The target was a bacterial antibiotic biosynthesis monooxygenase, with the sequence: MIAREWKCRVPEFHSEGFTGYLYETGIKDSSATPGFQGAQIFRRSLAGKVELTLITYWDKLASIHAFAGDDISQARLYPEDEVYELEPELTVQHYEVIEHQLSPEL

The starting design was a 73-residue minibinder, with the sequence: SNDYEPVLLIFAKVRKKDGTFEYIVFNIVAEEDEEGFTEEEIEEAVREVMEEMKEEGAELRAIFILLVKKLKQ

Predicted starting complex, target first:
């Protein structure tokens, strides 16, 4: 299983709007692509901004190529990103998932 | 050492004061010469996350851990 990780920042007052925008664009398109396994959005407050982390999970790299094209390392930005004052990471990281575990203390 | 970088993705589920939940992700990279993480290194990383959440006053509800290899770009 492959994890595709993208990070960005928006002003706090745009956080909910941009989260909804991600659902209507990147997540919607990803979920319609064969091999998609799931998605998560993580949010971290940073002094008047919010850092968003979008992780999508895929069965294999070929499925990500079907979604993102030949160069999967480049972030796919949308025209309305500037409306949200987006500060995107321009590259996307990919990880092979080796194993998962819960913390034994929680 | 060359084509892969071992990483811990640590997902902290926290409860905010308004009763809603927030997930925070931490990316922890292995030492330069390491091929992965030992159980002790994972436990230490978890303790560091728990301490940071405590210092921020967040109510930690769960931790999820993915052991991953960062794929070469």
């Amino acid at each position: 299983m492959i994890a595709r990780e993208w990070k960005c920042r928006v002003p706090e007052f745009h956080s909910e709007g941009f989260t909804g925008y991600l659902y209507e664009t990147g997540i919607k398109d990803s979920s319609a692509t064969p091999g998609f396994q799931g998605a998560q959005i993580f949010r971290r407050s940073l002094a008047g901004k919010v850092e968003l982390t979008l992780i999508t999970y895929w069965d294999k790299l070929a499925s990500i190529h079907a979604f993102a094209g030949d160069d999967i390392s480049q972030a796919r930005l949308y025209p309305e990103d500037e409306v949200y004052e987006l500060e995107p990471e321009l590259t996307v990281q990919h990880y092979e998932v080796i194993e998962h575990q819960l913390s034994p203390e929680l | 050492s060359n084509d892969y970088e071992p990483v811990l993705l640590i997902f902290a589920k926290v409860r905010k004061k308004d009763g809603t939940f927030e997930y925070i992700v931490f990316n922890i990279v292995a030492e330069e010469d390491e091929e992965g993480f030992t159980e002790e290194e994972i436990e230490e990383a978890v303790r560091e996350v728990m301490e940071e959440m405590k210092e921020e006053g967040a109510e930690l509800r769960a931790i999820f851990i993915l052991l991953v290899k960062k794929l070469k770009q």

The site lay mostly on the target's β-strands. The binder's third strand paired, backbone to backbone, with the target segment from His94 to Ser103, while its second strand formed a backbone hydrogen bond with target Arg43. Binder side chains met nonpolar surfaces on target Phe42, Ile55, Tyr95 and Ile98, as well as the positively charged pair Arg43 and Arg44.

All structures and binding effects described here were computed, and none was measured in the laboratory. Each trial made one substitution in the template, meaning the best design up to that point, and was judged against it.

The first trial, L67Y, changed a leucine in the binder's third strand that lay against target Ile98 and formed backbone hydrogen bonds with Ile98 and Glu99. The variant was less likely to bind, by the model. It could not be placed reliably on the target, so the cause is uncertain, but a bulky aromatic ring may have fitted poorly beside the paired strands.

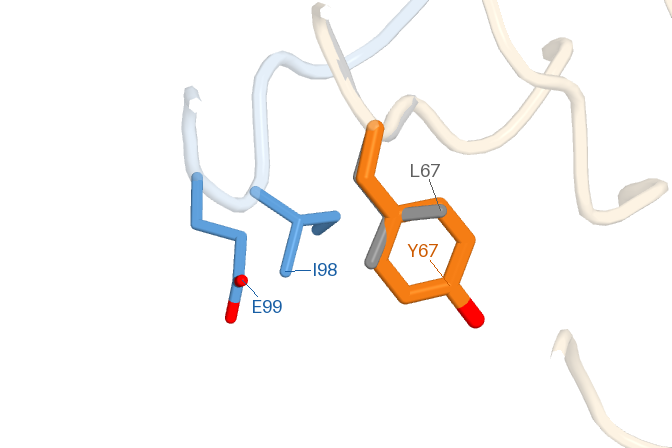
L67Y beside target Ile98 and Glu99, with the old side chain in gray, the new one in orange and the target's residues in blue. In every panel, a dashed line is a polar contact in that particular model; the text follows the consensus of the predictions, so the two can differ.

On the same strand, I65Q replaced an isoleucine whose backbone was hydrogen-bonded to that of target Gln101. The modelled interaction got weaker, and no dependable bound structure emerged. Isoleucine is nonpolar and branched at its β-carbon, which suits an extended strand, and the polar glutamine may have supported this pairing less well.

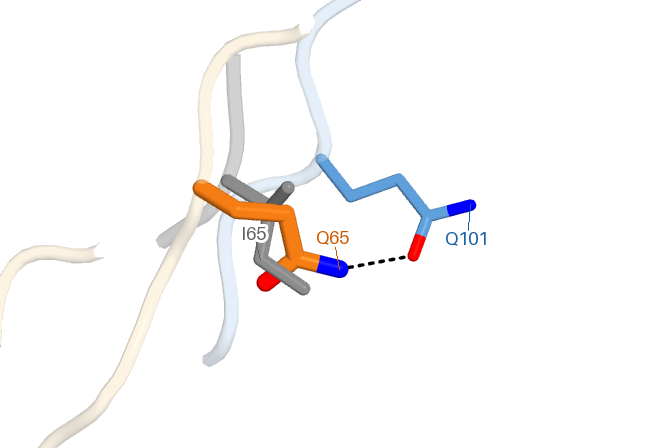
I65Q shown with target Gln101.

I65M put methionine at that same position opposite target Gln101. Predicted binding was essentially unchanged, and the template kept its isoleucine. Met65 preserved the backbone bond and rested against target Gln101 and Ser103, while binder Phe64 lost its contact with target Leu102, so gains and losses may have cancelled. Because methionine is unbranched, its tolerance suggested that nonpolar character mattered more here than branching.

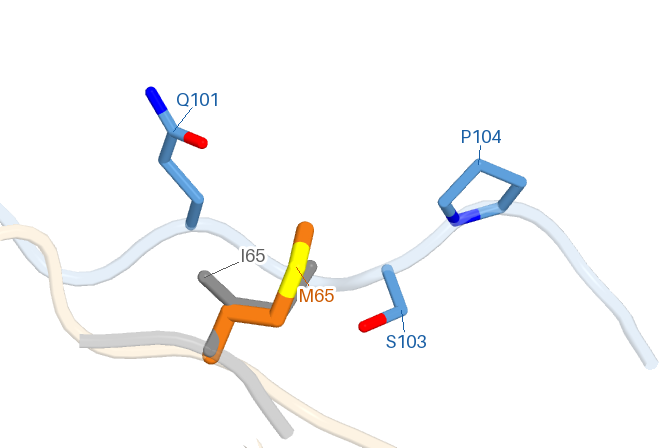
I65M shown with target Gln101, Ser103 and Pro104.

E56R reversed the charge of a glutamate in the binder's helix that only grazed target Arg44. The substitution was predicted to diminish binding. The new side chain could not be located with confidence, but charges act beyond the range of direct contact, and an arginine would plausibly be repelled by Arg44 where a glutamate had been attracted.

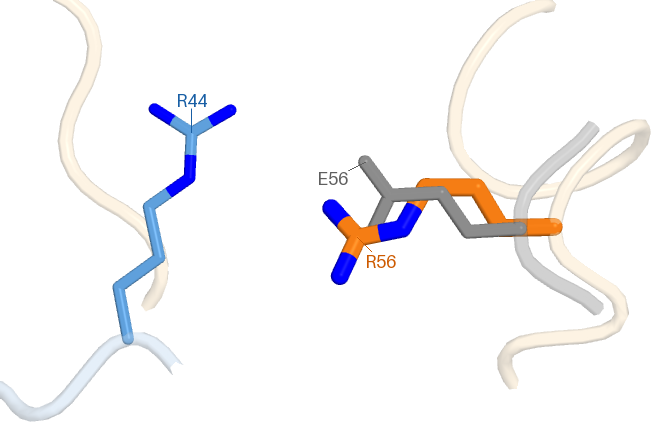
E56R near target Arg44, with the variant superimposed on the earlier design's pose.

Near the end of the third strand, L71A shortened a leucine that nestled among target Ile2, Leu61, His94 and Tyr95 and shared a backbone hydrogen bond with His94. This variant underperformed in silico, and its binding mode was uncertain. The methyl group of alanine was probably too small to fill a hollow that leucine had spanned.

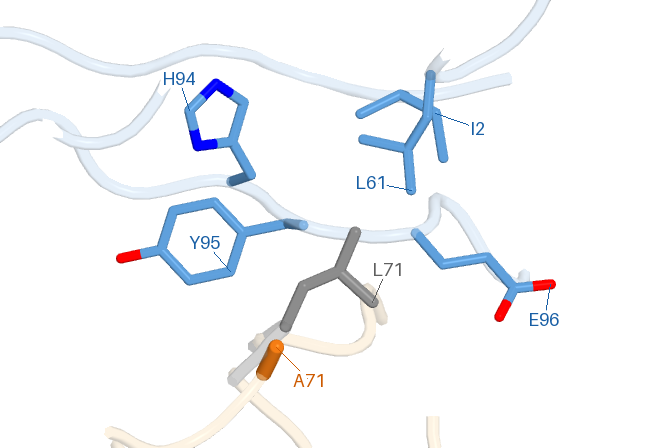
L71A among target Ile2, Leu61, His94, Tyr95 and Glu96, with the variant superimposed on the earlier design's pose.

Q73S altered the binder's C-terminal residue, which touched the target's Ser73 and hydrogen-bonded to the backbone of target Val92. By the model, the variant was about as likely to bind as the template, and it was not carried forward. Its contacts could not be established. Chain ends are often mobile and exposed to water, so the glutamine's interactions may have been worth little.

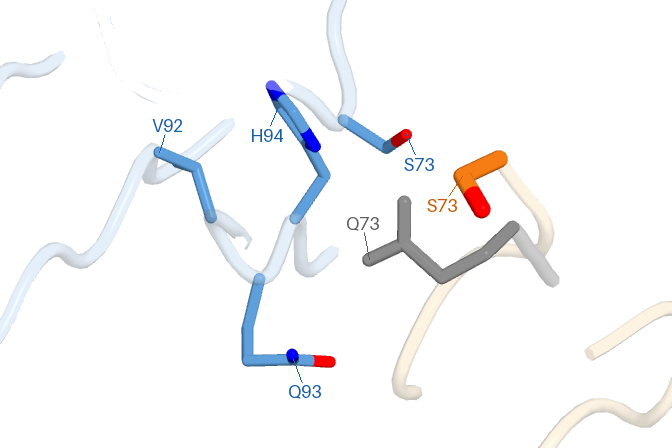
The binder's Q73S shown with target Ser73, Val92, Gln93 and His94.

In the middle of the third strand, L66V replaced a leucine in contact with target Tyr57 and His100. Modelled binding weakened. No trustworthy arrangement of the complex was obtained, but valine, though well suited to strands, is shorter than leucine and may have failed to reach the target surface.

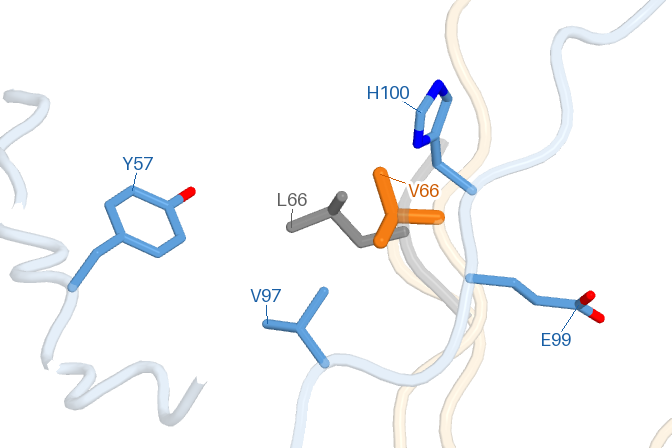
L66V shown with target Tyr57, Val97, Glu99 and His100.

V25I added a carbon to a valine in the binder's second strand that sat against target Phe42 and Thr53. The variant outperformed the starting design in silico and became the template. Ile25 met the same partners, probably filling the space beside them more fully while keeping the β-branch. Elsewhere, binder Val7 parted from target Tyr95, binder Glu22 from target Arg43, and binder Asn27 lost its hydrogen bond to target Glu5, which suggested that these contacts were dispensable.

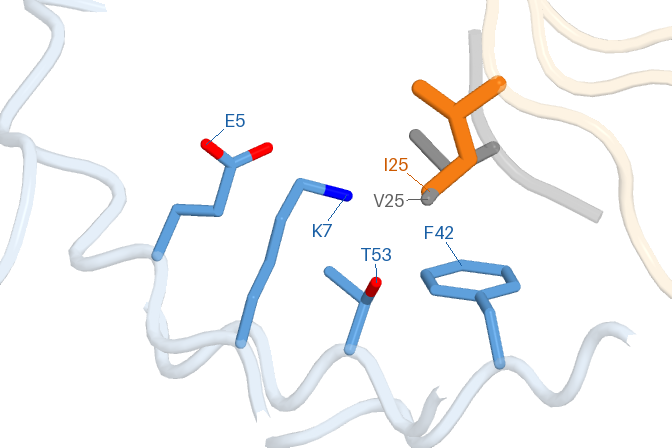
V25I shown with target Glu5, Lys7, Phe42 and Thr53.

With Ile25 in place, K70I exchanged a third-strand lysine that lay along target Tyr95. The model rated this variant less likely to bind and gave it no well-defined position on the target. Lysine can lay its flexible hydrocarbon stem across an aromatic ring while keeping its charged tip in water, an arrangement that the stubbier isoleucine may have been unable to match.

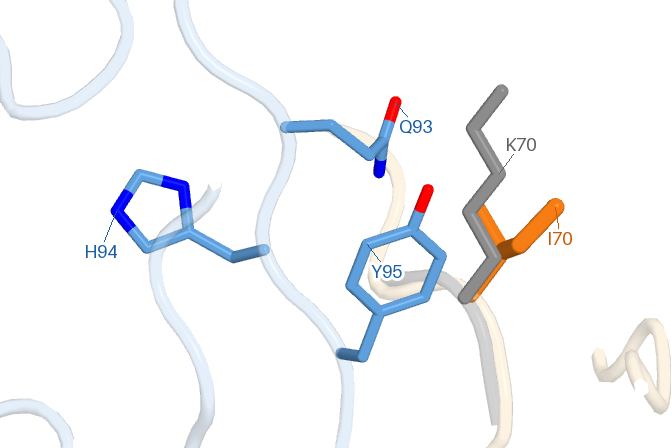
K70I shown with target Gln93, His94 and Tyr95.

E22D shortened an acidic side chain in the second strand, which in this template touched target Arg44 and hydrogen-bonded to the backbone of Ser45. The substitution was predicted to boost binding greatly, and it joined V25I in the template. Asp22 kept both interactions, and added a salt bridge to target Arg43 along with close contact and a side-chain hydrogen bond to target Ser45. The shorter tether probably held the carboxylate where these partners converged, with less flexibility to lose on binding. That benefit apparently outweighed the new approach of binder Lys16 to the like-charged target Arg43.

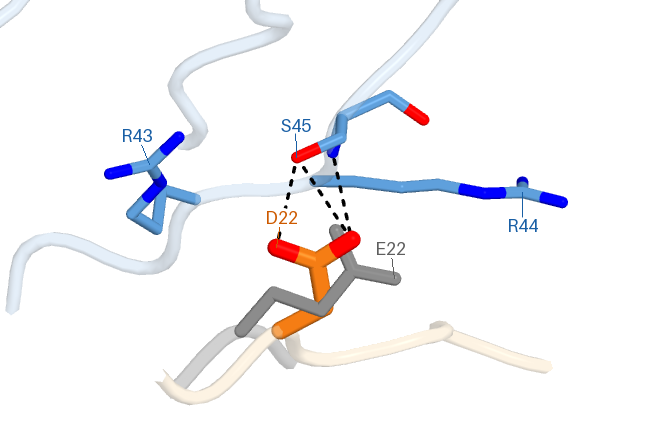
E22D shown with target Arg43, Arg44 and Ser45.

In the binder's first strand, F11R replaced a phenylalanine resting on target Phe42 and Ile55. The modelled interaction got much weaker. Arg11 still touched both residues, so the list of partners alone did not explain the drop. A likely cause was the cost of drawing a charged group out of water and onto a nonpolar patch.

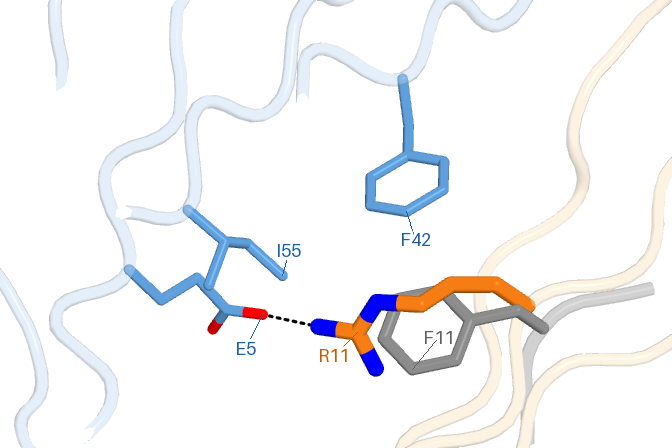
F11R shown with target Glu5, Phe42 and Ile55.

F11M exchanged the same ring, facing target Phe42 and Ile55, for a flexible nonpolar chain. The variant underperformed the template in silico, though less severely than the arginine variant had. Met11 reached Phe42 but no longer Ile55. The surroundings shifted too: binder Val7, Phe26 and Asn27 gained contacts with target Tyr95, Arg44 and Glu5, respectively, while binder Lys16 moved away from target Arg43 and Ser45, and binder Asp22 from Arg44. Together, the two substitutions suggested that this patch favored a side chain both nonpolar and broad.

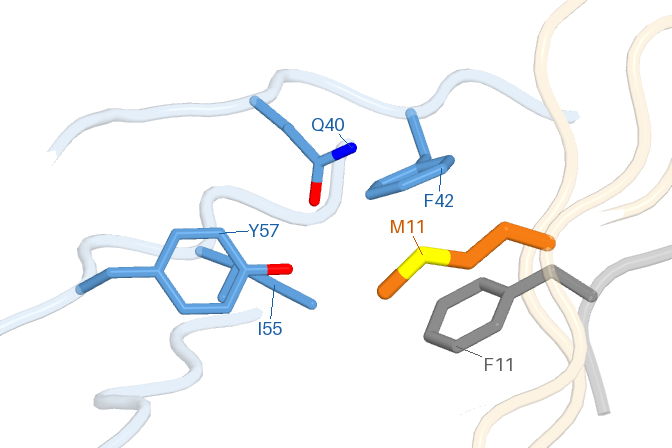
F11M shown with target Gln40, Phe42, Ile55 and Tyr57.

I65K introduced a charge into the third strand, where the template's isoleucine now leaned on target Gln101 as well as pairing with its backbone. Binding was predicted to diminish. Lys65 retained both interactions, leaving no lost contact to account for the result. With methionine tolerated and both glutamine and lysine disfavored, the simplest reading was a preference for a nonpolar side chain.

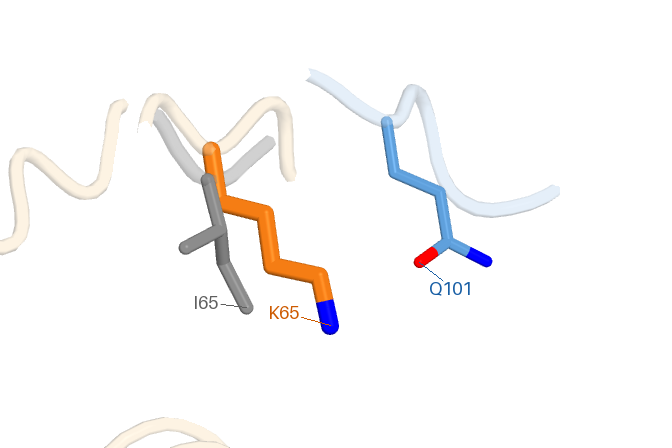
I65K shown with target Gln101.

L9Q placed an amide in the first strand, at a leucine that touched target Tyr95 in the template. By the model, the variant was far less likely to bind, and its bound geometry was unresolved. Glutamine is close to leucine in size, so polarity was the more probable cause, whether by spoiling the contact with the tyrosine ring or by unsettling the binder's own fold.

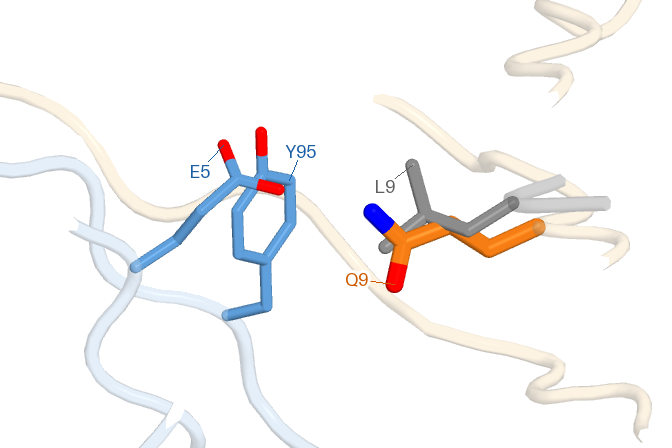
L9Q shown with target Glu5 and Tyr95.

D22T replaced the second-strand aspartate that formed a salt bridge with target Arg43, touched Arg44 and hydrogen-bonded to both the backbone and side chain of Ser45. Predicted binding fell sharply, and the variant's contacts could not be assigned reliably. Threonine can form hydrogen bonds but carries no charge. Taken with the glutamate comparison, this implied that the position called for a carboxylate on a short side chain.

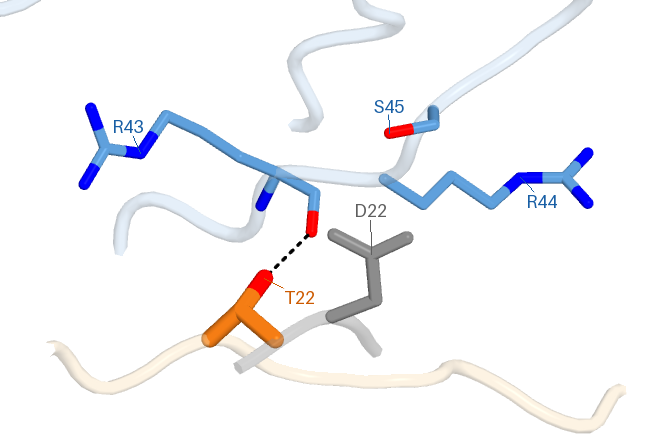
D22T shown with target Arg43, Arg44 and Ser45.

L67I moved the branch point of the third-strand leucine that lay against target Ile98 and Glu99 and bonded to their backbones. The modelled interaction got stronger, and the substitution was kept. Ile67 had the same partners and hydrogen bonds, so the contacts did not reveal why. Its β-branch may have steadied the strand in its pairing conformation, while its compact shape avoided the bulk of tyrosine.

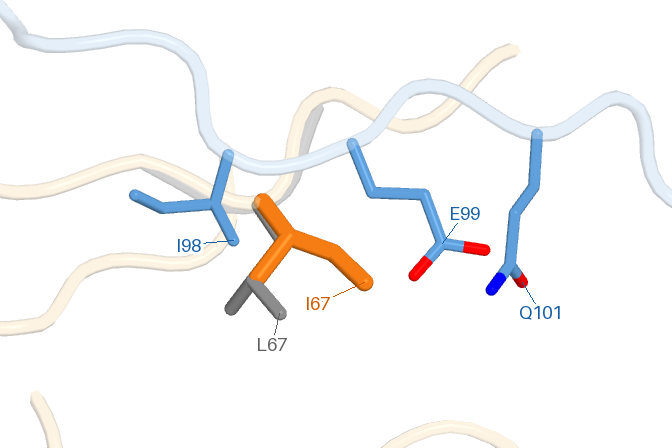
L67I shown with target Ile98, Glu99 and Gln101.

The best design of the series combined V25I, E22D and L67I, and far outperformed the starting design in silico. Its sequence was: SNDYEPVLLIFAKVRKKDGTFDYIIFNIVAEEDEEGFTEEEIEEAVREVMEEMKEEGAELRAIFILIVKKLKQ

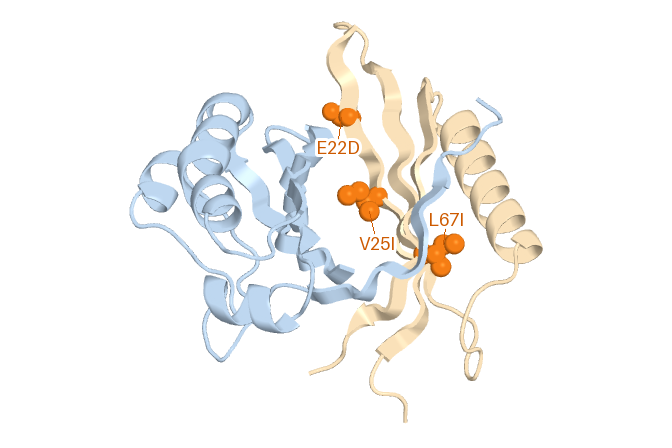
The whole final complex, with the target in pale blue, the binder in pale orange and the side chains that differ from the start as orange spheres.

In this confidently modelled complex, the binder's third strand, from Ile63 to Leu71, paired with the target's backbone between Ser103 and His94. Along that strand, the predictions favored a nonpolar residue at binder position 65, leucine over valine at 66, isoleucine over leucine or tyrosine at 67, lysine over isoleucine at 70, and a full-sized leucine at 71 to reach target Ile2, Leu61, His94 and Tyr95. On the binder's other strands, they favored Leu9 against target Tyr95, the aromatic Phe11 across target Phe42 and Ile55, and Ile25 against target Phe42 and Thr53.

The clearest polar preference was for a short acid at binder position 22, beside the target's arginines. Its hydrogen bonds to target Ser45 persisted in the final model, although the salt bridge to Arg43 did not. The predictions disfavored removing that acid, placing polar or charged groups at binder positions 9, 11 and 65, trimming the leucines at 66 and 71, and putting a positive charge at position 56, near target Arg44.